The target was a DUF1993 domain-containing protein from Erythrobacteraceae. Its binding site combined strands rich in phenylalanine and isoleucine with neighbouring helices and loops, which added aromatic and charged side chains.

Target sequence: MSFSLYEAIVPTMIQILQAGQGWIASAKSCGIAEEELAQTRLIEDMLPFSYQARSMITHSVGAIEGARKGSFSPDLEEAPTDLETMRLALGAAENTMRALSKGEVDSFIDGEMHFTFPAREIDIPFATEDFLLSFSQPNFFFHATTAYGILRMKGVKLGKTAFMGQLRTTLS

The binder was a 113-residue nanobody, numbered here sequentially along its chain.

Starting sequence: QVQLVESGGGLVQPGRSLRLSCAASGYTDDFDLFAWYRQAPGKQRELVASIIFNTITKYADSVKGRFTISRDNGKNTVYLQMNSLKPEDTAVYYCNVGIPGYWGQGTQVTVSS

Here is the predicted structure of the unmutated complex.
């Protein structure tokens, strides 16, 4: 079986996007003060929960959109601070990723795209698959893990299986 | 609140070196973008050097091979090592940190005999 960029990134992003909706649901059940949570940081020099959770969308759906248009830039819009809004955004991102075709994603191999921020004269070229594998995927997991960790730090009852979500076993 | 403290400027003779520092506190950024700009009298502010993702650097053509931007591991400090200084390097040097970016107040570098 030949290598598939789709198989390397998409199913696992779907898995974690779906899991993240569950983490948010658990946080809502605990009655966490949502504005306080949105601004909570794992440590002072890391960005707050709202940014971390939204970045799961940035580095999944946003990465695919970047691959399509040949360019990806930092997301400067404010992240949602309301938990239900964030949960629905993660759900929409999951649905978008599920709608992707293997053929399209695999067609990105050998393409070129750029990380850009023109206001600071940043323009960094990548092979598209290397952007997705070396920039997007590590960022996706970094932000997912950080968002999960902030929830755990705030007392939301989540085990590691809640982070992992649905494993893709061969059991019948 | 982000605070930037620039230091290391001064008056030096042509051919000498200076090392500028910019210490950031309260800074948070997802990309670790640091830059030095300069503005000479009567000229527009120009990019001198930038570093992003702690490894990818860019330099103005006028300083390539003479200036080096770097970061100190474990500190929120960015440096500009300025070697083989010329009178044309005389300017106020500004630190710019993060995205969209915070500006320092500037440090004067004067290269004169």
């Amino acid at each position: 079986m030949s290598f598939s960029l789709y198989e390397a990134i998409v199913p696992t992003m779907i898995q974690i996007l779906q899991a993240g909706q569950g983490w948010i649901a658990s946080a809502k059940s605990c009655g966490i003060a949502e504005e306080e949570l949105a601004q909570t940081r794992l440590i002072e020099d890391m960005l707050p929960f709202s940014y971390q959770a939204r970045s799961m969308i940035t580095h999944s759906v946003g990465a695919i959109e970047g691959a399509r248009k040949g360019s990806f830039s930092p997301d400067l819009e404010e992240a949602p601070t309301d938990l239900e809004t964030m949960r629905l955004a993660l759900g929409a991102a999951e649905n978008t990723m599920r709608a992707l075709s293997k053929g399209e994603v695999d067609s990105f191999i050998d393409g070129e795209m750029h990380f850009t921020f023109p206001a600071r004269e940043i323009d960094i070229p990548f092979a598209t698959e290397d952007f997705l594998l070396s920039f997007s995927q590590p960022n996706f997991f970094f932000h997912a893990t950080t968002a999960y960790g902030i929830l755990r730090m705030k007392g939301v009852k989540l085990g590691k299986t809640a982070f992992m979500g649905q494993l893709r076993t061969t059991l019948s | 609140q982000v605070q930037l403290v620039e230091s290391g400027g001064g008056l030096v003779q042509p051919g000498r070196s200076l090392r500028l520092s910019c210490a950031a506190s309260g800074y948070t950024d997802d990309f670790d973008l640091f830059a030095w700009y300069r503005q000479a009298p009567g000229k527009q502010r120009e990019l001198v050097a930038s570093i992003i993702f702690n490894t990818i650097t860019k330099y103005a053509d006028s300083v390539k091979g003479r200036f080096t931007i770097s970061r100190d591991n474990g500190k929120n400090t960015v440096y500009l090592q300025m070697n083989s200084l010329k009178p044309e390097d005389t300017a106020v040097y500004y630190c710019n940190v993060g995205i969209p970016g915070y500006w320092g107040q500037g440090t004067q570098v004067t290269v004169s005999s």

All structures here were modelled, and the binding outcomes were predicted from them rather than measured.

In the starting complex, binder Thr28 and Asp30 of CDR1 lay against target Leu47, while binder Phe31 and Phe53 both met target Phe115. Binder Leu33, Asn96 and Gly98 gathered around target Arg120.

Trial 1 changed binder Asn54 to Leu in CDR2. After this edit, the complex was predicted to hold about as well as before. Neither side chain made a lasting contact with the target, so the added hydrophobic surface presumably had nothing to cover. The starting sequence remained the working design.

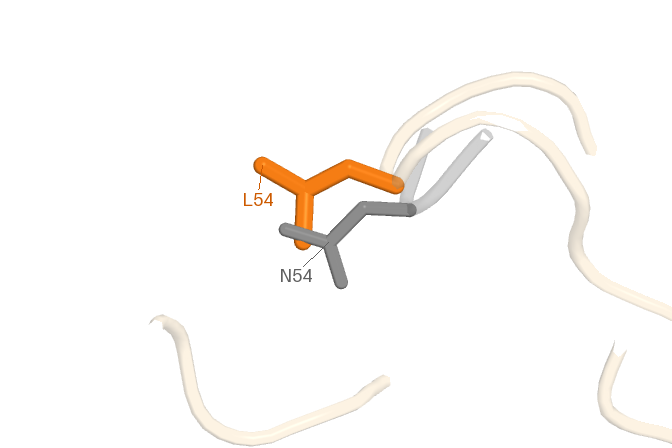
Binder Asn54 to Leu, with the old side chain gray and the new one orange; target residues, blue in close-ups, are here too distant to be drawn. Dashes in these pictures mark polar contacts in a single prediction; a bond that most other predictions lack is treated as absent in the text.

Trial 2 combined binder Leu33 to Phe, Asn96 to Gly and Ile99 to Ala. With these in place, predicted binding was far weaker than for the working design. Leu33 had rested against target Arg120, Asn96 had hydrogen-bonded to it, and Ile99 had covered target Pro74 and Phe117. The variant could not be placed reliably on the target. Trimming two CDR3 side chains plausibly removed support, although the larger ring at 33 may also have interfered.

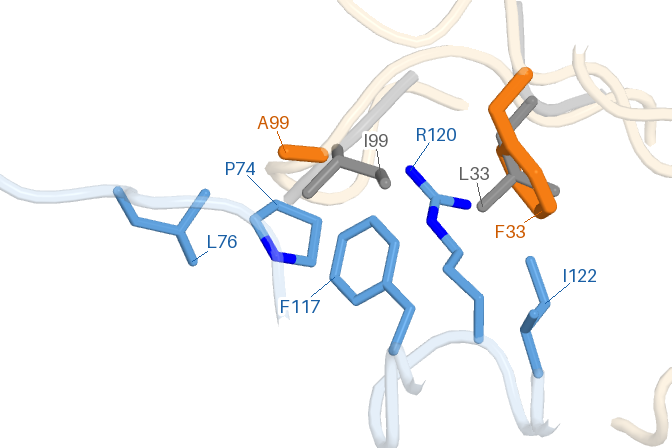
Binder Ile99 to Ala and Leu33 to Phe, with target Pro74, Phe117 and Arg120.

Trial 3 changed binder Phe31 to Met and Thr55 to Ser, a pair that appeared detrimental to modelled binding. Met31 still reached target Pro74 and Phe115, and position 55 had no stable partner in either form. The contacts therefore left the loss unexplained, though a flexible methionine may fill that space less well than a flat ring.

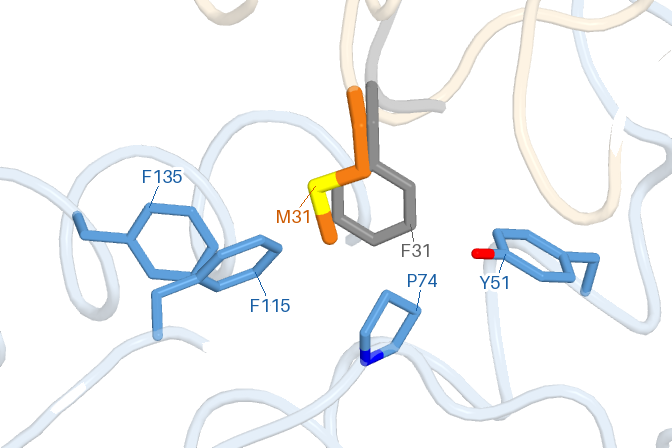
Binder Phe31 to Met, with target Tyr51, Pro74, Phe115 and Phe135.

In trial 4, the Leu33 to Lys form of the binder was predicted to grip the target far less tightly. It found no convincing bound position. Leucine had lain against target Arg120, and putting a positive charge beside that arginine probably caused repulsion.

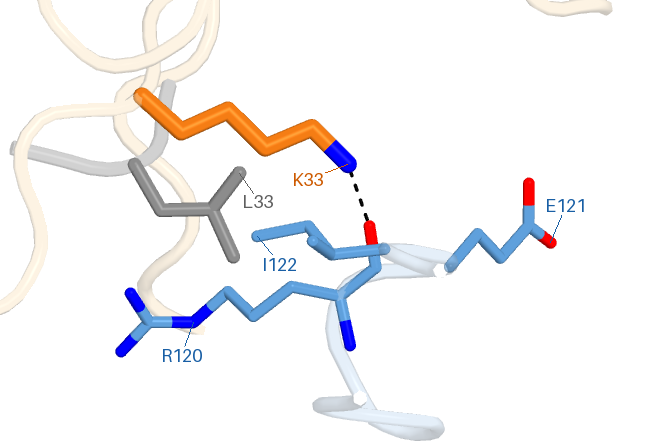
Binder Leu33 to Lys, with target Arg120, Glu121 and Ile122.

Trial 5 made Phe34 to Glu, Ala35 to Trp and Gly98 to Phe in the binder, which greatly weakened computed binding. Neither Phe34 nor Ala35 had steadily touched the target, whereas the Gly98 backbone had hydrogen-bonded to target Arg120. No dependable complex emerged. A ring at 98 may have crowded the arginine, or the other two edits may have disturbed the nanobody's own fold.

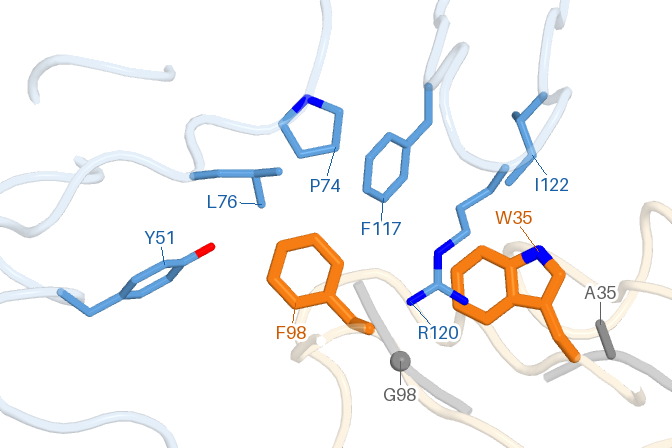
Binder Gly98 to Phe and Ala35 to Trp, with target Pro74, Phe117 and Arg120.

Trial 6 brought together binder Asp29 to Phe, Phe53 to Met and Gly98 to Tyr. All told, this variant was expected to bind far more weakly. Asp29 had only grazed target Leu47, but Phe53 had nestled among target Phe115, Ile124 and Phe135. The new arrangement was too uncertain to interpret. Bulk at 98 was again a suspect, as was the loss of the ring at 53.

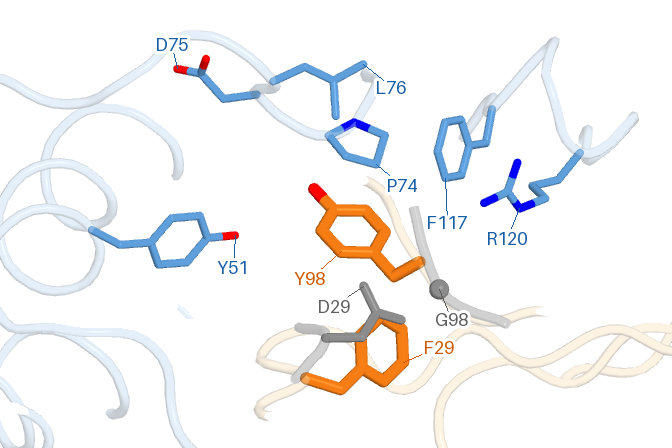
Binder Gly98 to Tyr and Asp29 to Phe, with target Tyr51, Pro74, Phe117 and Arg120.

Trial 7 changed binder Leu33 to His and Asn96 to Tyr. Owing to these edits, the modelled complex strengthened. His33 kept the contact with target Arg120 and also reached Ile122, while Tyr96 lay against Arg120 in place of the old hydrogen bond. Binder Pro100 also came to rest on target Leu76. Rings often pair well with arginine's flat guanidinium group, which may explain the gain. This variant became the working design.

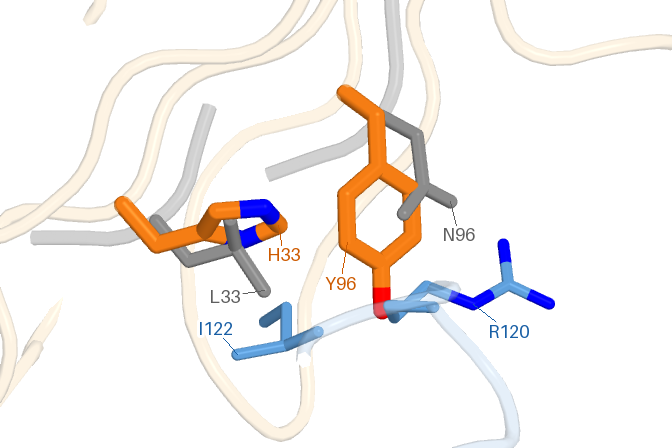
Binder Leu33 to His and Asn96 to Tyr, with target Arg120 and Ile122.

Trial 8 introduced binder Thr28 to Pro, Asp30 to Glu and Ile56 to Trp. With these in place, predicted binding was stronger than for the working design. Pro28 stayed on target Leu47 but gave up threonine's contact with Asp45 and hydrogen bond to Arg41. Glu30 still lay against target Leu47 and Tyr51, without aspartate's hydrogen bonds to Tyr51 and His143. Trp56 spanned target Ile122 and Ile124, where isoleucine had reached only the latter.

Elsewhere, binder Phe31 gained target Phe135, and binder Lys58 exchanged a hydrogen bond to the backbone of target Glu121 for packing against that residue. Broader nonpolar contact seemed to outweigh the lost hydrogen bonds, though no single edit could take the credit. All three were carried forward.

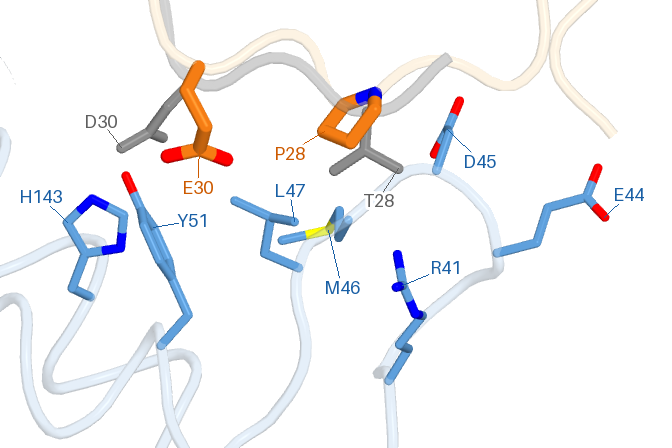
Binder Asp30 to Glu and Thr28 to Pro, with target Arg41, Asp45, Leu47, Tyr51 and His143.

In trial 9, binder Phe34 to Met appeared inconsequential for predicted binding. Neither residue engaged the target consistently, and methionine was presumably an adequate hydrophobic substitute within the nanobody. The working design kept Phe34.

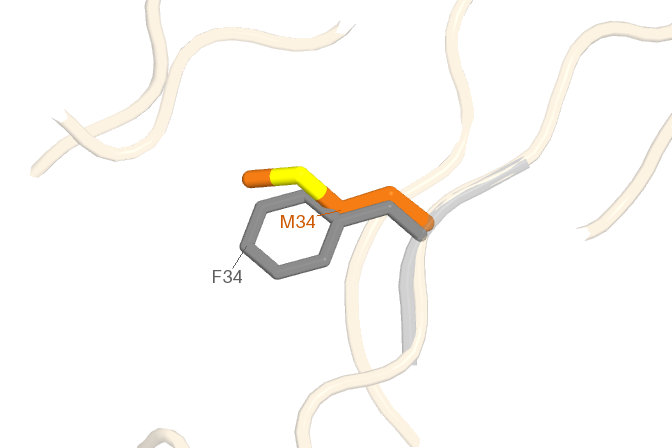
Binder Phe34 to Met, with no target residue near enough to be drawn.

In trial 10, the Phe31 to Leu form of the binder was computed to grip the target far less tightly. The ring had bridged target Pro74, Phe115 and Phe135, whereas leucine reached only Pro74. Binder Ile52 and Ile99 picked up target Ile124 and Ile122, respectively, and binder Tyr96 hydrogen-bonded to target Arg120. These gains apparently could not replace the packing among aromatic rings.

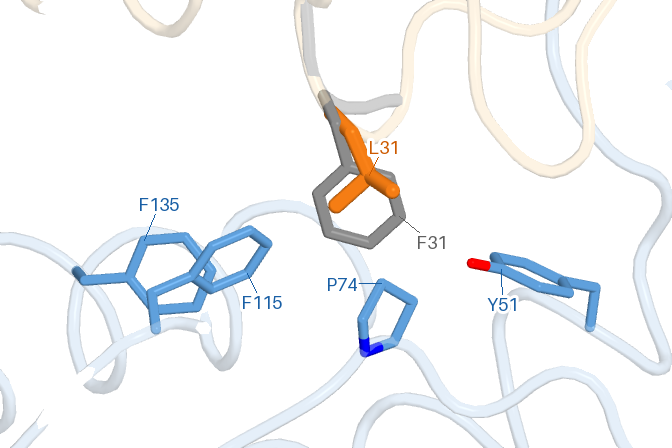
Binder Phe31 to Leu, with target Tyr51, Pro74, Phe115 and Phe135.

Trial 11 reverted Tyr96 to Asn in the binder, which weakened predicted binding. Asparagine recovered its hydrogen bond to target Arg120, and the backbone of binder Pro100 bonded to it too, but the tyrosine's packing was gone. Because His33 stayed, this trial isolated position 96 and suggested that a ring against the arginine was worth more here than those polar bonds. Tyr96 was retained.

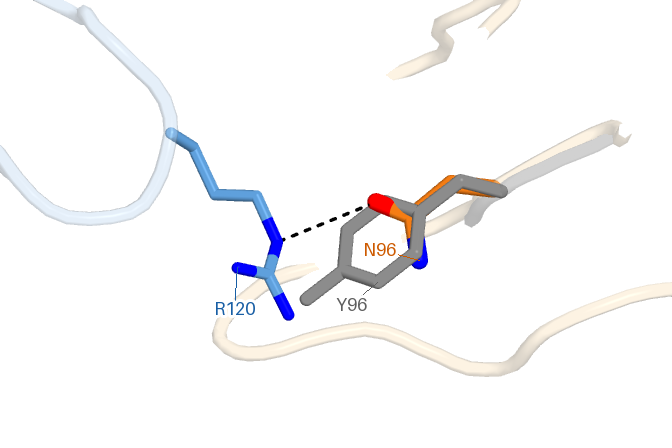
Binder Tyr96 to Asn, with target Arg120.

Trial 12 changed binder Ile52 to Val in CDR2. Overall, the variant was predicted to bind more strongly. Isoleucine had touched target Ile122, while the smaller valine met both Ile122 and Ile124. Binder Trp56 extended to target Asp123, and binder Ile99 gained target Phe115 and Ile122. Removing a methyl group probably let the neighbouring loops settle closer to the strands. Val52 joined the working design.

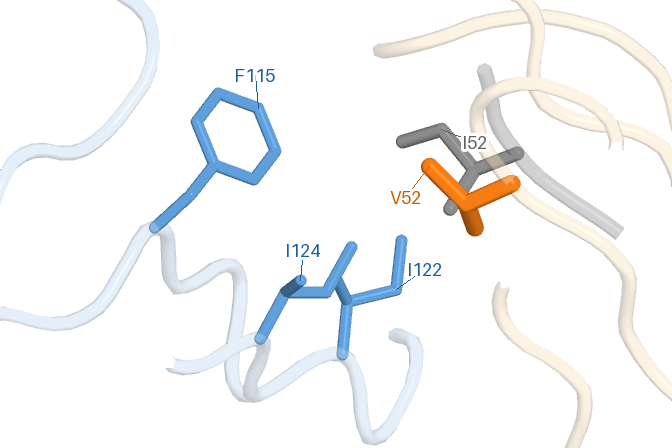
Binder Ile52 to Val, with target Phe115, Ile122 and Ile124.

Trial 13 changed binder Glu30 to Ile, and owing to this edit the modelled complex weakened. Ile30 kept target Tyr51 but lost Leu47. Binder Phe31 traded target Phe135 for Ile122, and binder Ile99 lost target Phe115 and Ile122. The shorter, branched side chain may have shifted CDR1 and loosened the packing beyond it.

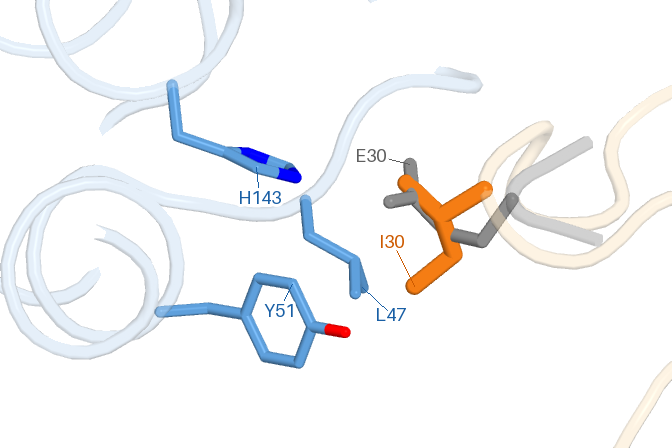
Binder Glu30 to Ile, with target Leu47, Tyr51 and His143.

Trial 14 repeated binder Phe31 to Leu, now alongside Val52. With leucine in place, expected binding was weaker than for the working design. Leu31 merely brushed target Tyr51, leaving Pro74, Phe115 and Phe135, and binder Ile99 lost target Phe115. A new backbone hydrogen bond between binder Asp29 and target Asp45 did not appear to compensate for the missing ring.

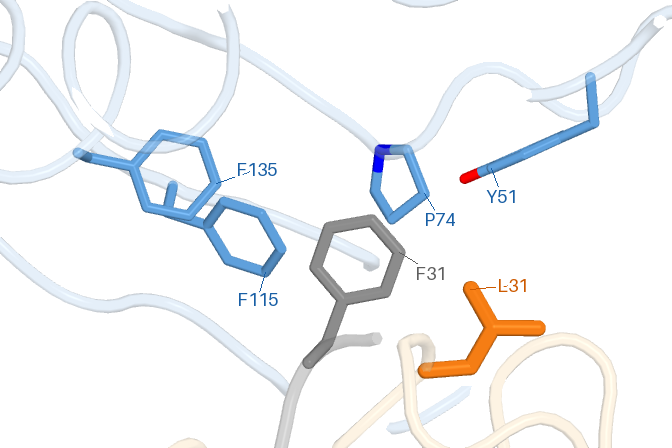
Binder Phe31 to Leu, shown among target Tyr51, Pro74, Phe115 and Phe135.

Trial 15 combined binder Gly26 to His, Val52 to Phe and Phe53 to Val, which appeared severely detrimental to computed binding. Gly26 had only skimmed target Asp45, but Val52 and Phe53 together had covered target Phe115, Ile122, Ile124 and Phe135. No trustworthy placement was found. Swapping the large and small side chains may have crowded position 52 and left a gap at 53, though the three effects could not be separated.

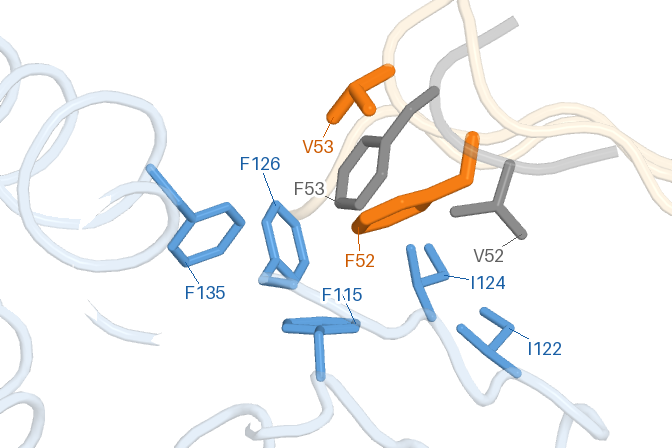
Binder Val52 to Phe and Phe53 to Val, with target Phe115, Ile122, Ile124 and Phe135.

The best design was the one from trial 12, predicted to bind far more strongly than the start, with a confidently modelled interface. It carried Thr28 to Pro, Asp30 to Glu, Leu33 to His, Ile52 to Val, Ile56 to Trp and Asn96 to Tyr.

Final sequence: QVQLVESGGGLVQPGRSLRLSCAASGYPDEFDHFAWYRQAPGKQRELVASIVFNTWTKYADSVKGRFTISRDNGKNTVYLQMNSLKPEDTAVYYCYVGIPGYWGQGTQVTVSS

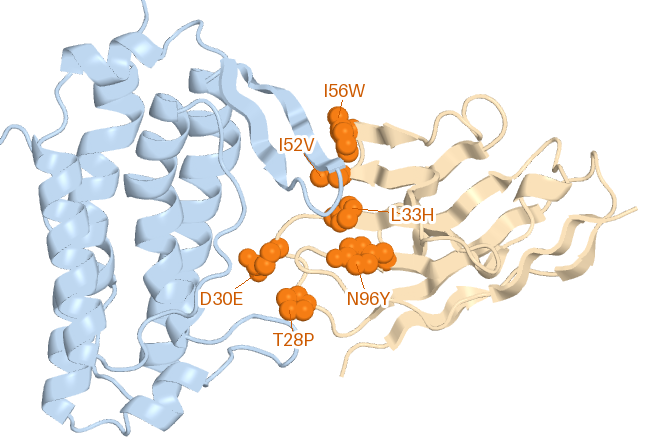
The whole final complex, with the target pale blue, the binder pale orange and side chains that differ from the start as orange spheres.

For this target, the predictions favored close aromatic and aliphatic packing over extra hydrogen bonds. Target Pro74, Phe115 and Phe135 were best served by phenylalanine at binder position 31, with binder Phe53 and Ile99 sharing that hydrophobic surface, although neither was tested alone. Target Ile122 and Ile124 suited a compact valine at binder 52 and accommodated a broad tryptophan at 56. Target Arg120 favored tyrosine at binder 96, accompanied by histidine at 33, and target Leu47 and Tyr51 were better matched by glutamate than isoleucine at binder 30.

On the binder, the predictions argued against lysine at 33 and against losing the ring at 31. Less certainly, since those edits came in groups, they also disfavored bulky rings at 52 or 98 and smaller side chains at 53 or 99.